Mutating a nanobody against a nuclear transport factor 2 family protein

The target was a nuclear transport factor 2 family protein from a Chloroflexota bacterium: MDEPAVRSQAQAFCDALAAGDVDRAIEDFSPELRRNIGEVLALLPLPANEVAIDSIDHGGTGYNVILRLAGEVDEVMIQTRWKDRDGRPTIVEASHLSKTERAIPDAEADDEAAADGSA

The starting nanobody, numbered sequentially rather than by an antibody scheme: QVQLQESGGGLVQAGGSLRLSCAASGSISSIKAMGWYRQAPGKEREFVATINYNGITVYADSVKGRFTISRDNAKNTVYLQMNSLKPEDTAVYYCAVTIPTTSSSGDYKTYWGQGTQVTVSS

Structure prediction before any mutation:
Amino acid sequence: MDEPAVRSQAQAFCDALAAGDVDRAIEDFSPELRRNIGEVLALLPLPANEVAIDSIDHGGTGYNVILRLAGEVDEVMIQTRWKDRDGRPTIVEASHLSKTERAIPDAEADDEAAADGSA
Amino acid sequence: QVQLQESGGGLVQAGGSLRLSCAASGSISSIKAMGWYRQAPGKEREFVATINYNGITVYADSVKGRFTISRDNAKNTVYLQMNSLKPEDTAVYYCAVTIPTTSSSGDYKTYWGQGTQVTVSS
């Protein structure tokens, strides 16, 4: 299993989530991860407007792939661990790295922008 | 602190139906996901179905077309309608809910029910 194979599979995972095809996305999960699938789905801001690979790093016997998911009201960074399972890159772990709530742009952003944007 | 109250398990003949319910109460901020898992004797716990706060559902392949998960957000309750039951569905069924630990940290915690026995006789 090499980085191009991991990148290709991780891109398919991201594309599935962005399309709302959660059944396809979970095909990339290991059996161990599927035993806790509700926790993994709770990490993801679904439905997501954008799902992208942020970075891929080789380490040990697999790859760490950082994903950036943009939901309706928040942006989440997820670390996923990928290992080879019968010739297929497979997610064996997923954890939350960060969550950023998007400001609702109507009231609060306008107040701060009006106060600061005296231009 | 969250409390889960499960109901609806029991003994049923193959081909029959059961409906499981699980109500969450206590200090609940926002339930991100609710779901059902099951464990047969001598086996590891397996995923059955989950539903997120926006109504997105996922099912294990073994139950698709037979089981339906739903939630009532006003009651913080998740349901599992189990139709066309088979002896292989025999297991202890666990409710699970996933809730943020704090609104600012992005961390989540999953709470588990005590489990309810479902037994499907041939």

All structures and effects described here came from comparing computer predictions, and none was measured.

The first trial made Thr50Ser in the nanobody's CDR2, where the threonine rested against the target's Leu41. Predicted binding was about the same, and the starting design remained the running best. Serine only grazed the target's Gly38 and Leu41, so the missing methyl group apparently contributed little.

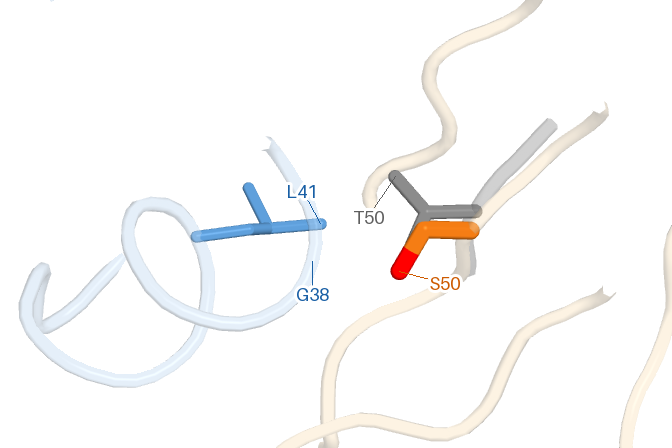
Thr50Ser beside the target's Gly38 and Leu41, with the old side chain gray, the new one orange and target residues blue. These views use one predicted model apiece and draw its polar contacts as dashes; the text follows the consensus of the predictions, so the two can differ.

Next came Thr98Arg/Ser103Ile in CDR3. Thr98 lay against the target's Ala42, while Ser103 had no consistent contact. The pair was predicted to diminish binding sharply, and the complex could not be modelled reliably. Arginine may have been too long for the space beside the target's helix, though either mutation could have been responsible.

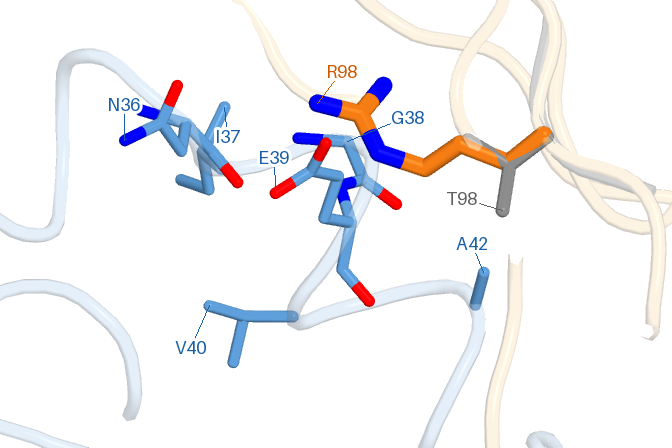
Thr98Arg, overlaid on the earlier pose, near the target's Gly38, Glu39 and Ala42.

Tyr108Phe removed the hydroxyl from a CDR3 ring that sat on the target's Ala42 and Leu43. It made little difference to predicted binding. Phenylalanine kept those contacts, suggesting that the ring was what this nonpolar patch needed.

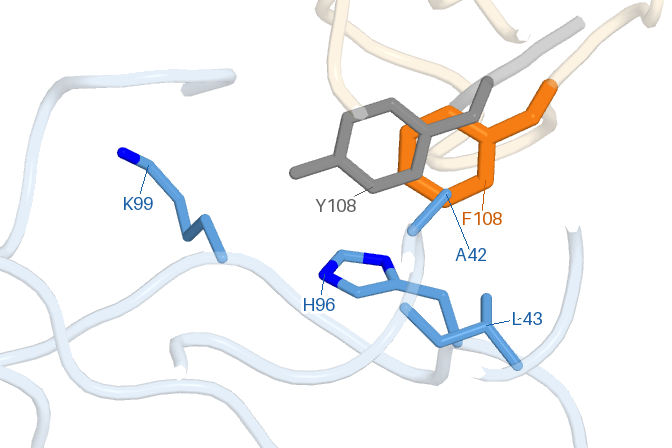
Tyr108Phe with the target's Ala42 and Leu43.

Tyr53Trp enlarged a CDR2 residue that had no regular partner on the target. The variant was predicted to bind about as well as before. Tryptophan did reach the target's Ala42 and Pro45, but the extra contact brought no evident benefit.

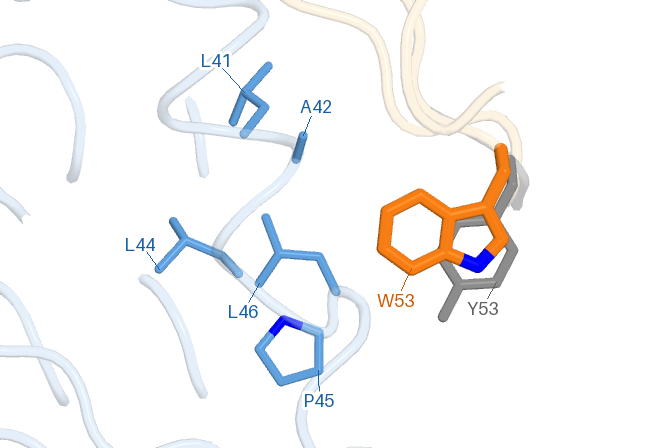
Tyr53Trp near the target's Ala42 and Pro45.

Asn52Ser/Gly106Pro changed a CDR2 asparagine that hydrogen-bonded to the backbone of the target's Leu46, and a CDR3 glycine that brushed the target's His96. The combination was computed to be unfavorable, leaving the binding geometry uncertain. Serine may have been too short for the hydrogen bond, or proline may have constrained the loop.

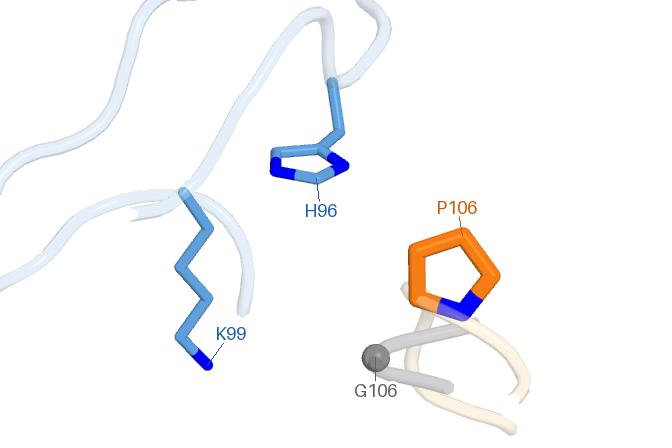
Gly106Pro near the target's His96 and Lys99.

Thr98Ser trimmed the threonine lying against the target's Ala42. Predicted binding held steady. Serine made only light contact with the target's Gly38, Glu39 and Ala42, and the nanobody's Lys32 no longer sat near the like-charged Lys99 of the target. Position 98 seemed comfortable with either small side chain.

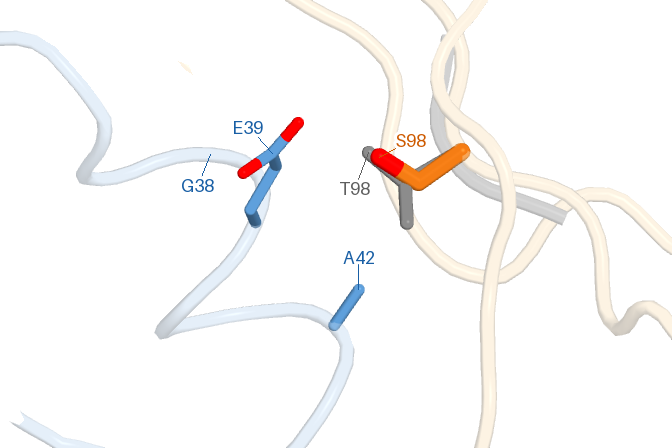
Thr98Ser with the target's Gly38, Glu39 and Ala42.

Thr110Lys replaced a CDR3 threonine that both touched and hydrogen-bonded to the target's Glu39. This variant was expected to be a weaker binder, and no dependable pose emerged. Lysine might seem a natural partner for glutamate, but a short hydroxyl-bearing side chain probably fitted this close approach better than a long, charged one.

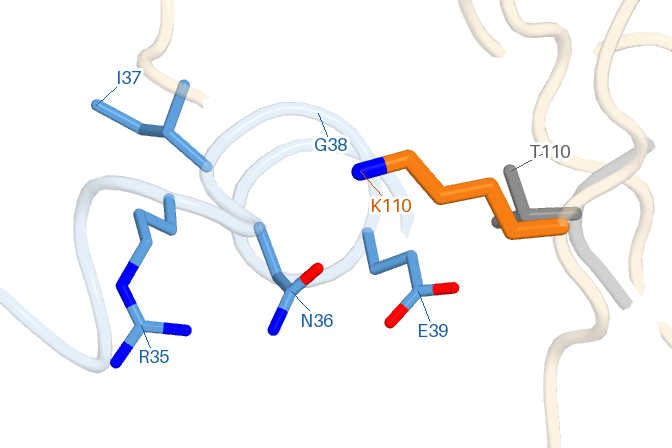
Thr110Lys, overlaid on the earlier pose, near the target's Asn36 and Glu39.

Lys32Tyr/Asn54Gly followed. Lys32, in CDR1, leaned on the target's Ala42 near Lys99, while Asn54, in CDR2, hydrogen-bonded to the target's Leu46 backbone and touched Pro47. The variant was predicted to bind worse, and its placement was unclear. Losing the asparagine's hydrogen bond was a plausible cause, but so was the tyrosine's bulk.

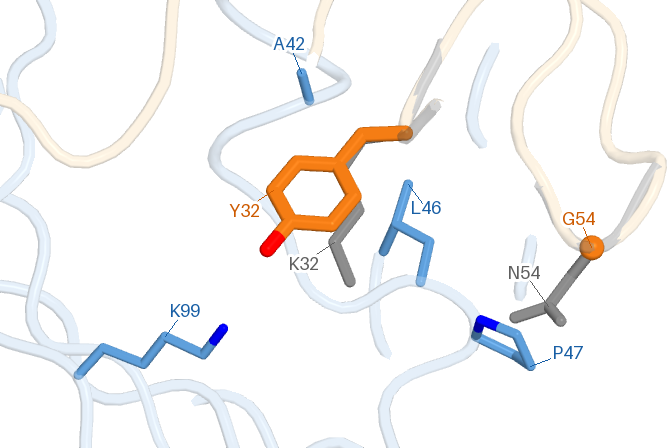
Lys32Tyr/Asn54Gly, overlaid on the earlier pose, with the target's Ala42, Leu46, Pro47 and Lys99.

Ile56Val shortened a CDR2 side chain nestled against the target's Leu46 and Pro47. Predicted binding was stronger, and this became the running best. Valine kept the contact with Leu46, and the nanobody's Thr50 now met the target's Gly38. A smaller but still nonpolar residue may have let CDR2 settle more closely.

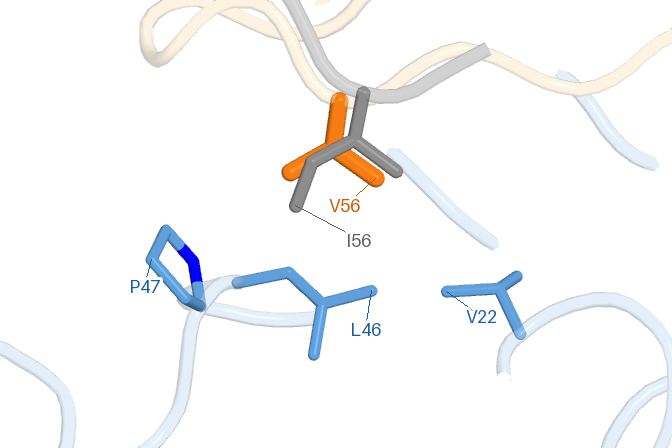
Ile56Val with the target's Val22, Leu46 and Pro47.

Tyr53Asp/Gly106Arg was then tried on that design, in which Tyr53 skimmed the target's Pro45 and Asp74, and Gly106 its His96. The pair was computed to be roughly neutral and was not kept. Aspartate found no lasting partner, while arginine lay against His96. Nearby nanobody residues traded contacts along the target's helix, moving off Ala42, with no apparent net gain.

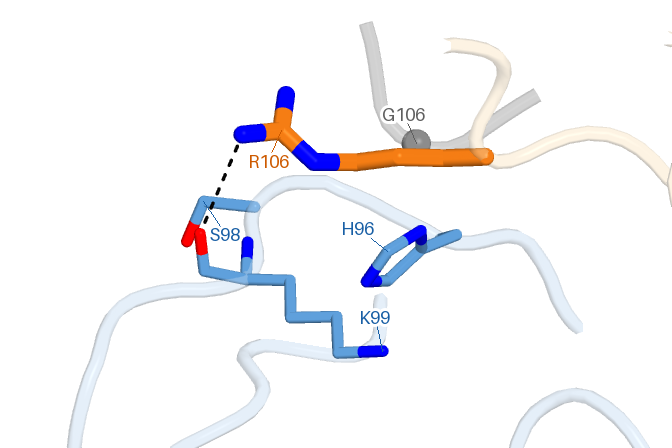
Gly106Arg near the target's His96, Ser98 and Lys99.

Ser30Arg/Val58Ala combined a CDR1 position that made no stable contact with a CDR2 valine pressed against the target's Val22, Ile37 and Leu41. Together they were predicted to boost binding, and both entered the running best. Arg30 stayed clear of the target, and Ala58 retained firm contact only with Val22. The nanobody's framework Tyr37, however, gained contacts with the target's Arg35 and Asn36 and a hydrogen bond to its Ile37 backbone. The smaller alanine may have allowed this repositioning, although neither mutation was tried alone.

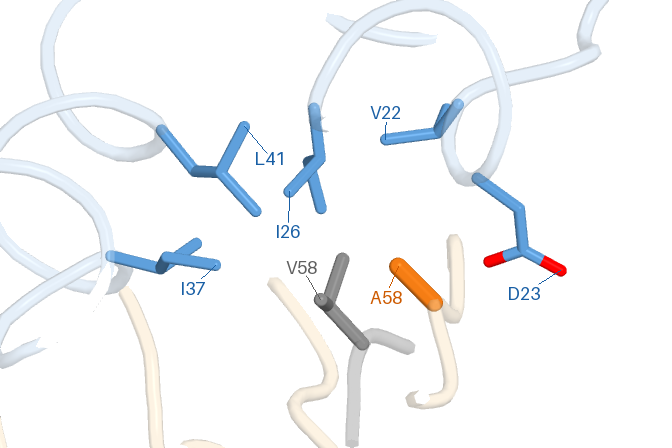
Val58Ala with the target's Val22, Ile37 and Leu41.

Val56Asn put an amide where the valine of the running best touched the target's Leu46 and Pro47. Predicted binding was much weaker, with no trustworthy arrangement of the complex. Asparagine is close to valine in size, so polarity was the likelier problem, since these nonpolar side chains offer an amide no hydrogen bonds.

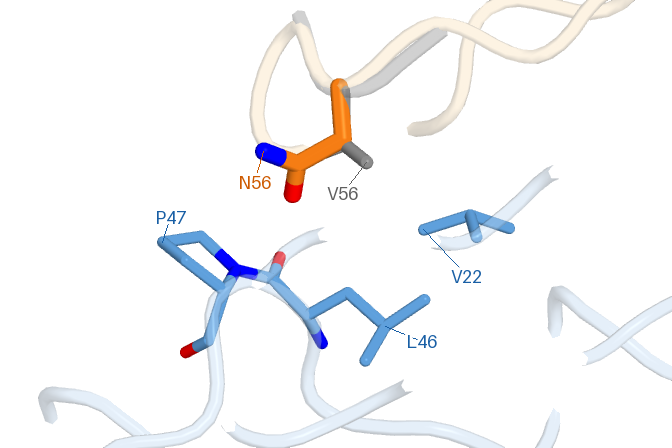
Val56Asn, overlaid on the earlier pose, near the target's Leu46 and Pro47.

Ala33Val enlarged a CDR1 residue that sat against the target's Gly38. The result was expected to be a far stronger binder and took over as the running best. Valine spanned the target's Gly38, Leu41 and Ala42, and the nanobody's Tyr37 added side-chain contact with the target's Ile37. Glycine and alanine leave a shallow hollow on a helix, which valine's branched side chain probably filled.

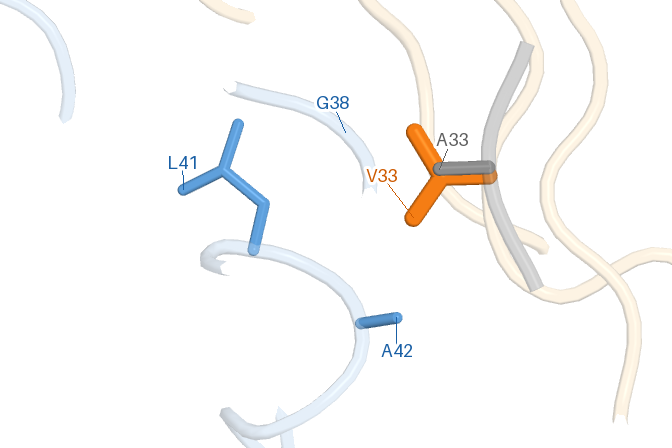
Ala33Val against the target's Gly38, Leu41 and Ala42.

Gly106Met added a side chain where the glycine lightly touched the target's Leu43 and His96. Predicted binding was essentially unchanged, so glycine stayed. Methionine lay along the target's His96 and Ser98. As with arginine earlier, there seemed to be room here but little to gain from filling it.

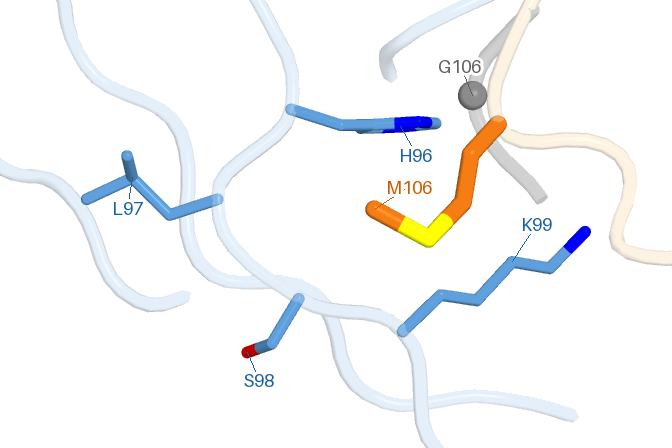
Gly106Met near the target's His96 and Ser98, with the old binder overlaid on the new pose.

Ala58Asp/Tyr59Phe altered neighbors in CDR2. Ala58 was in loose contact with the target's Val22, Asp23, Ile26 and Leu41, and the backbone of Tyr59 hydrogen-bonded to Asp23. The pair was computed to be strongly unfavorable, and no convincing pose was found. Phenylalanine keeps the same backbone, so suspicion fell on the aspartate, a negative charge among nonpolar residues and next to another aspartate. The trial could not separate the two.

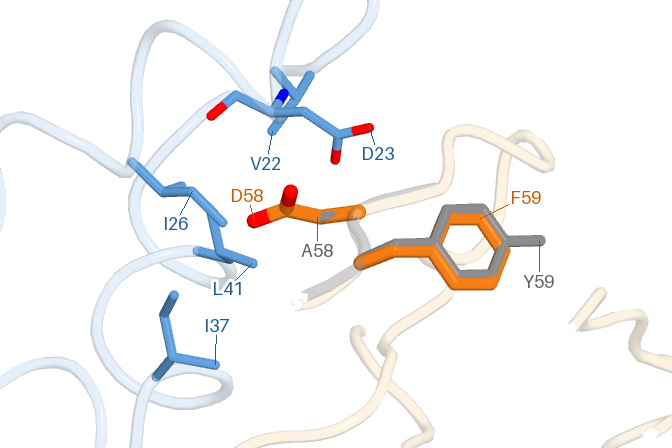
Ala58Asp/Tyr59Phe, overlaid on the earlier pose, near the target's Val22, Asp23, Ile26 and Leu41.

Ile99Ala/Tyr108Phe paired a CDR3 isoleucine that did not engage the target with the tyrosine on the target's Ala42 and Leu43. The variant was predicted to bind much like the running best and was not carried forward. Alanine made no consistent contact either, and phenylalanine again covered the same patch, so the hydroxyl still looked dispensable.

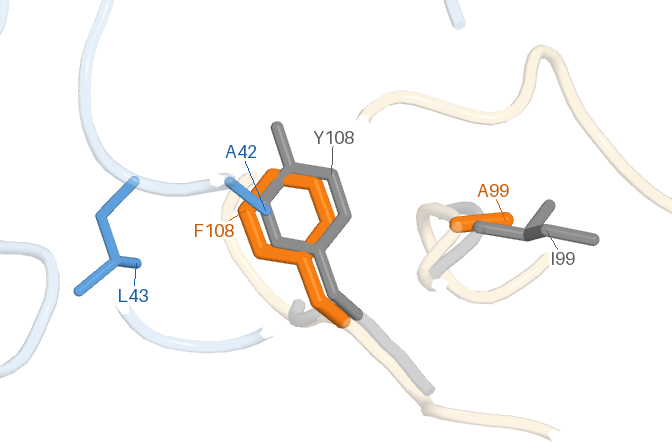
Ile99Ala/Tyr108Phe with the target's Ala42 and Leu43.

Asn52Trp replaced the asparagine hydrogen-bonded to the target's Leu46 backbone. It was predicted to diminish binding greatly. Tryptophan touched the target's Leu44 and Leu46, but the hydrogen bond was gone. The nanobody's Val33 also lost contact with the target's Gly38, as did its Asn54 and Val56 with the target's Pro47. The large ring probably pushed its neighbors out of place.

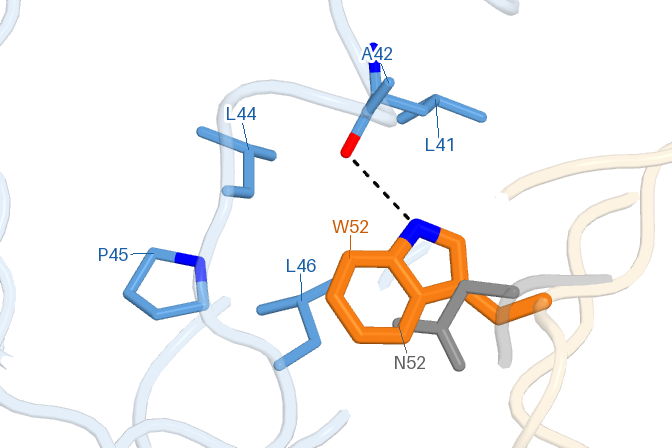
Asn52Trp near the target's Leu44 and Leu46.

The best design overall carried Ser30Arg/Ala33Val/Ile56Val/Val58Ala. It had a confidently modelled interface and was predicted to bind far better than the start.

Its sequence was: QVQLQESGGGLVQAGGSLRLSCAASGSISRIKVMGWYRQAPGKEREFVATINYNGVTAYADSVKGRFTISRDNAKNTVYLQMNSLKPEDTAVYYCAVTIPTTSSSGDYKTYWGQGTQVTVSS

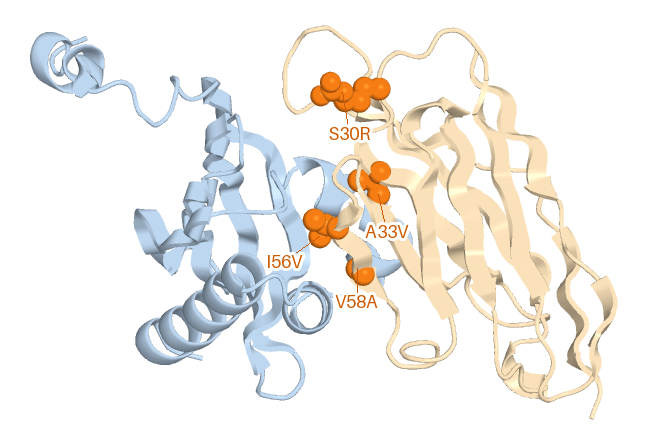
The final complex, with the target pale blue, the nanobody pale orange and the side chains that differ from the start as orange spheres.

Against this target, the predictions favored a close, compact fit to the helix carrying Gly38, Leu41 and Ala42, and to the Leu46 and Pro47 loop after it. On the nanobody, that meant valine at 33 to fill the helix surface, nonpolar valine at 56 against the loop, and a small uncharged residue at 58, where alanine arrived together with Arg30. Tyrosine or phenylalanine served at 108, and threonine or serine at 50 and 98.

The favored designs also kept their polar anchors: the nanobody's Asn52 and Asn54 on the target's Leu46 backbone, and its Thr110 on the target's Glu39. In the framework, which was never varied, Tyr37 and Phe47 held the region around the target's Ile37, and Lys64 formed a salt bridge with the target's Asp23.

The predictions argued against a bulky ring at nanobody position 52, a polar amide at 56 and lysine at 110. Aspartate at 58 and arginine at 98 were suspect too, though each was seen only in a pair. Extra contact from positions 53 and 106 brought no computed gain.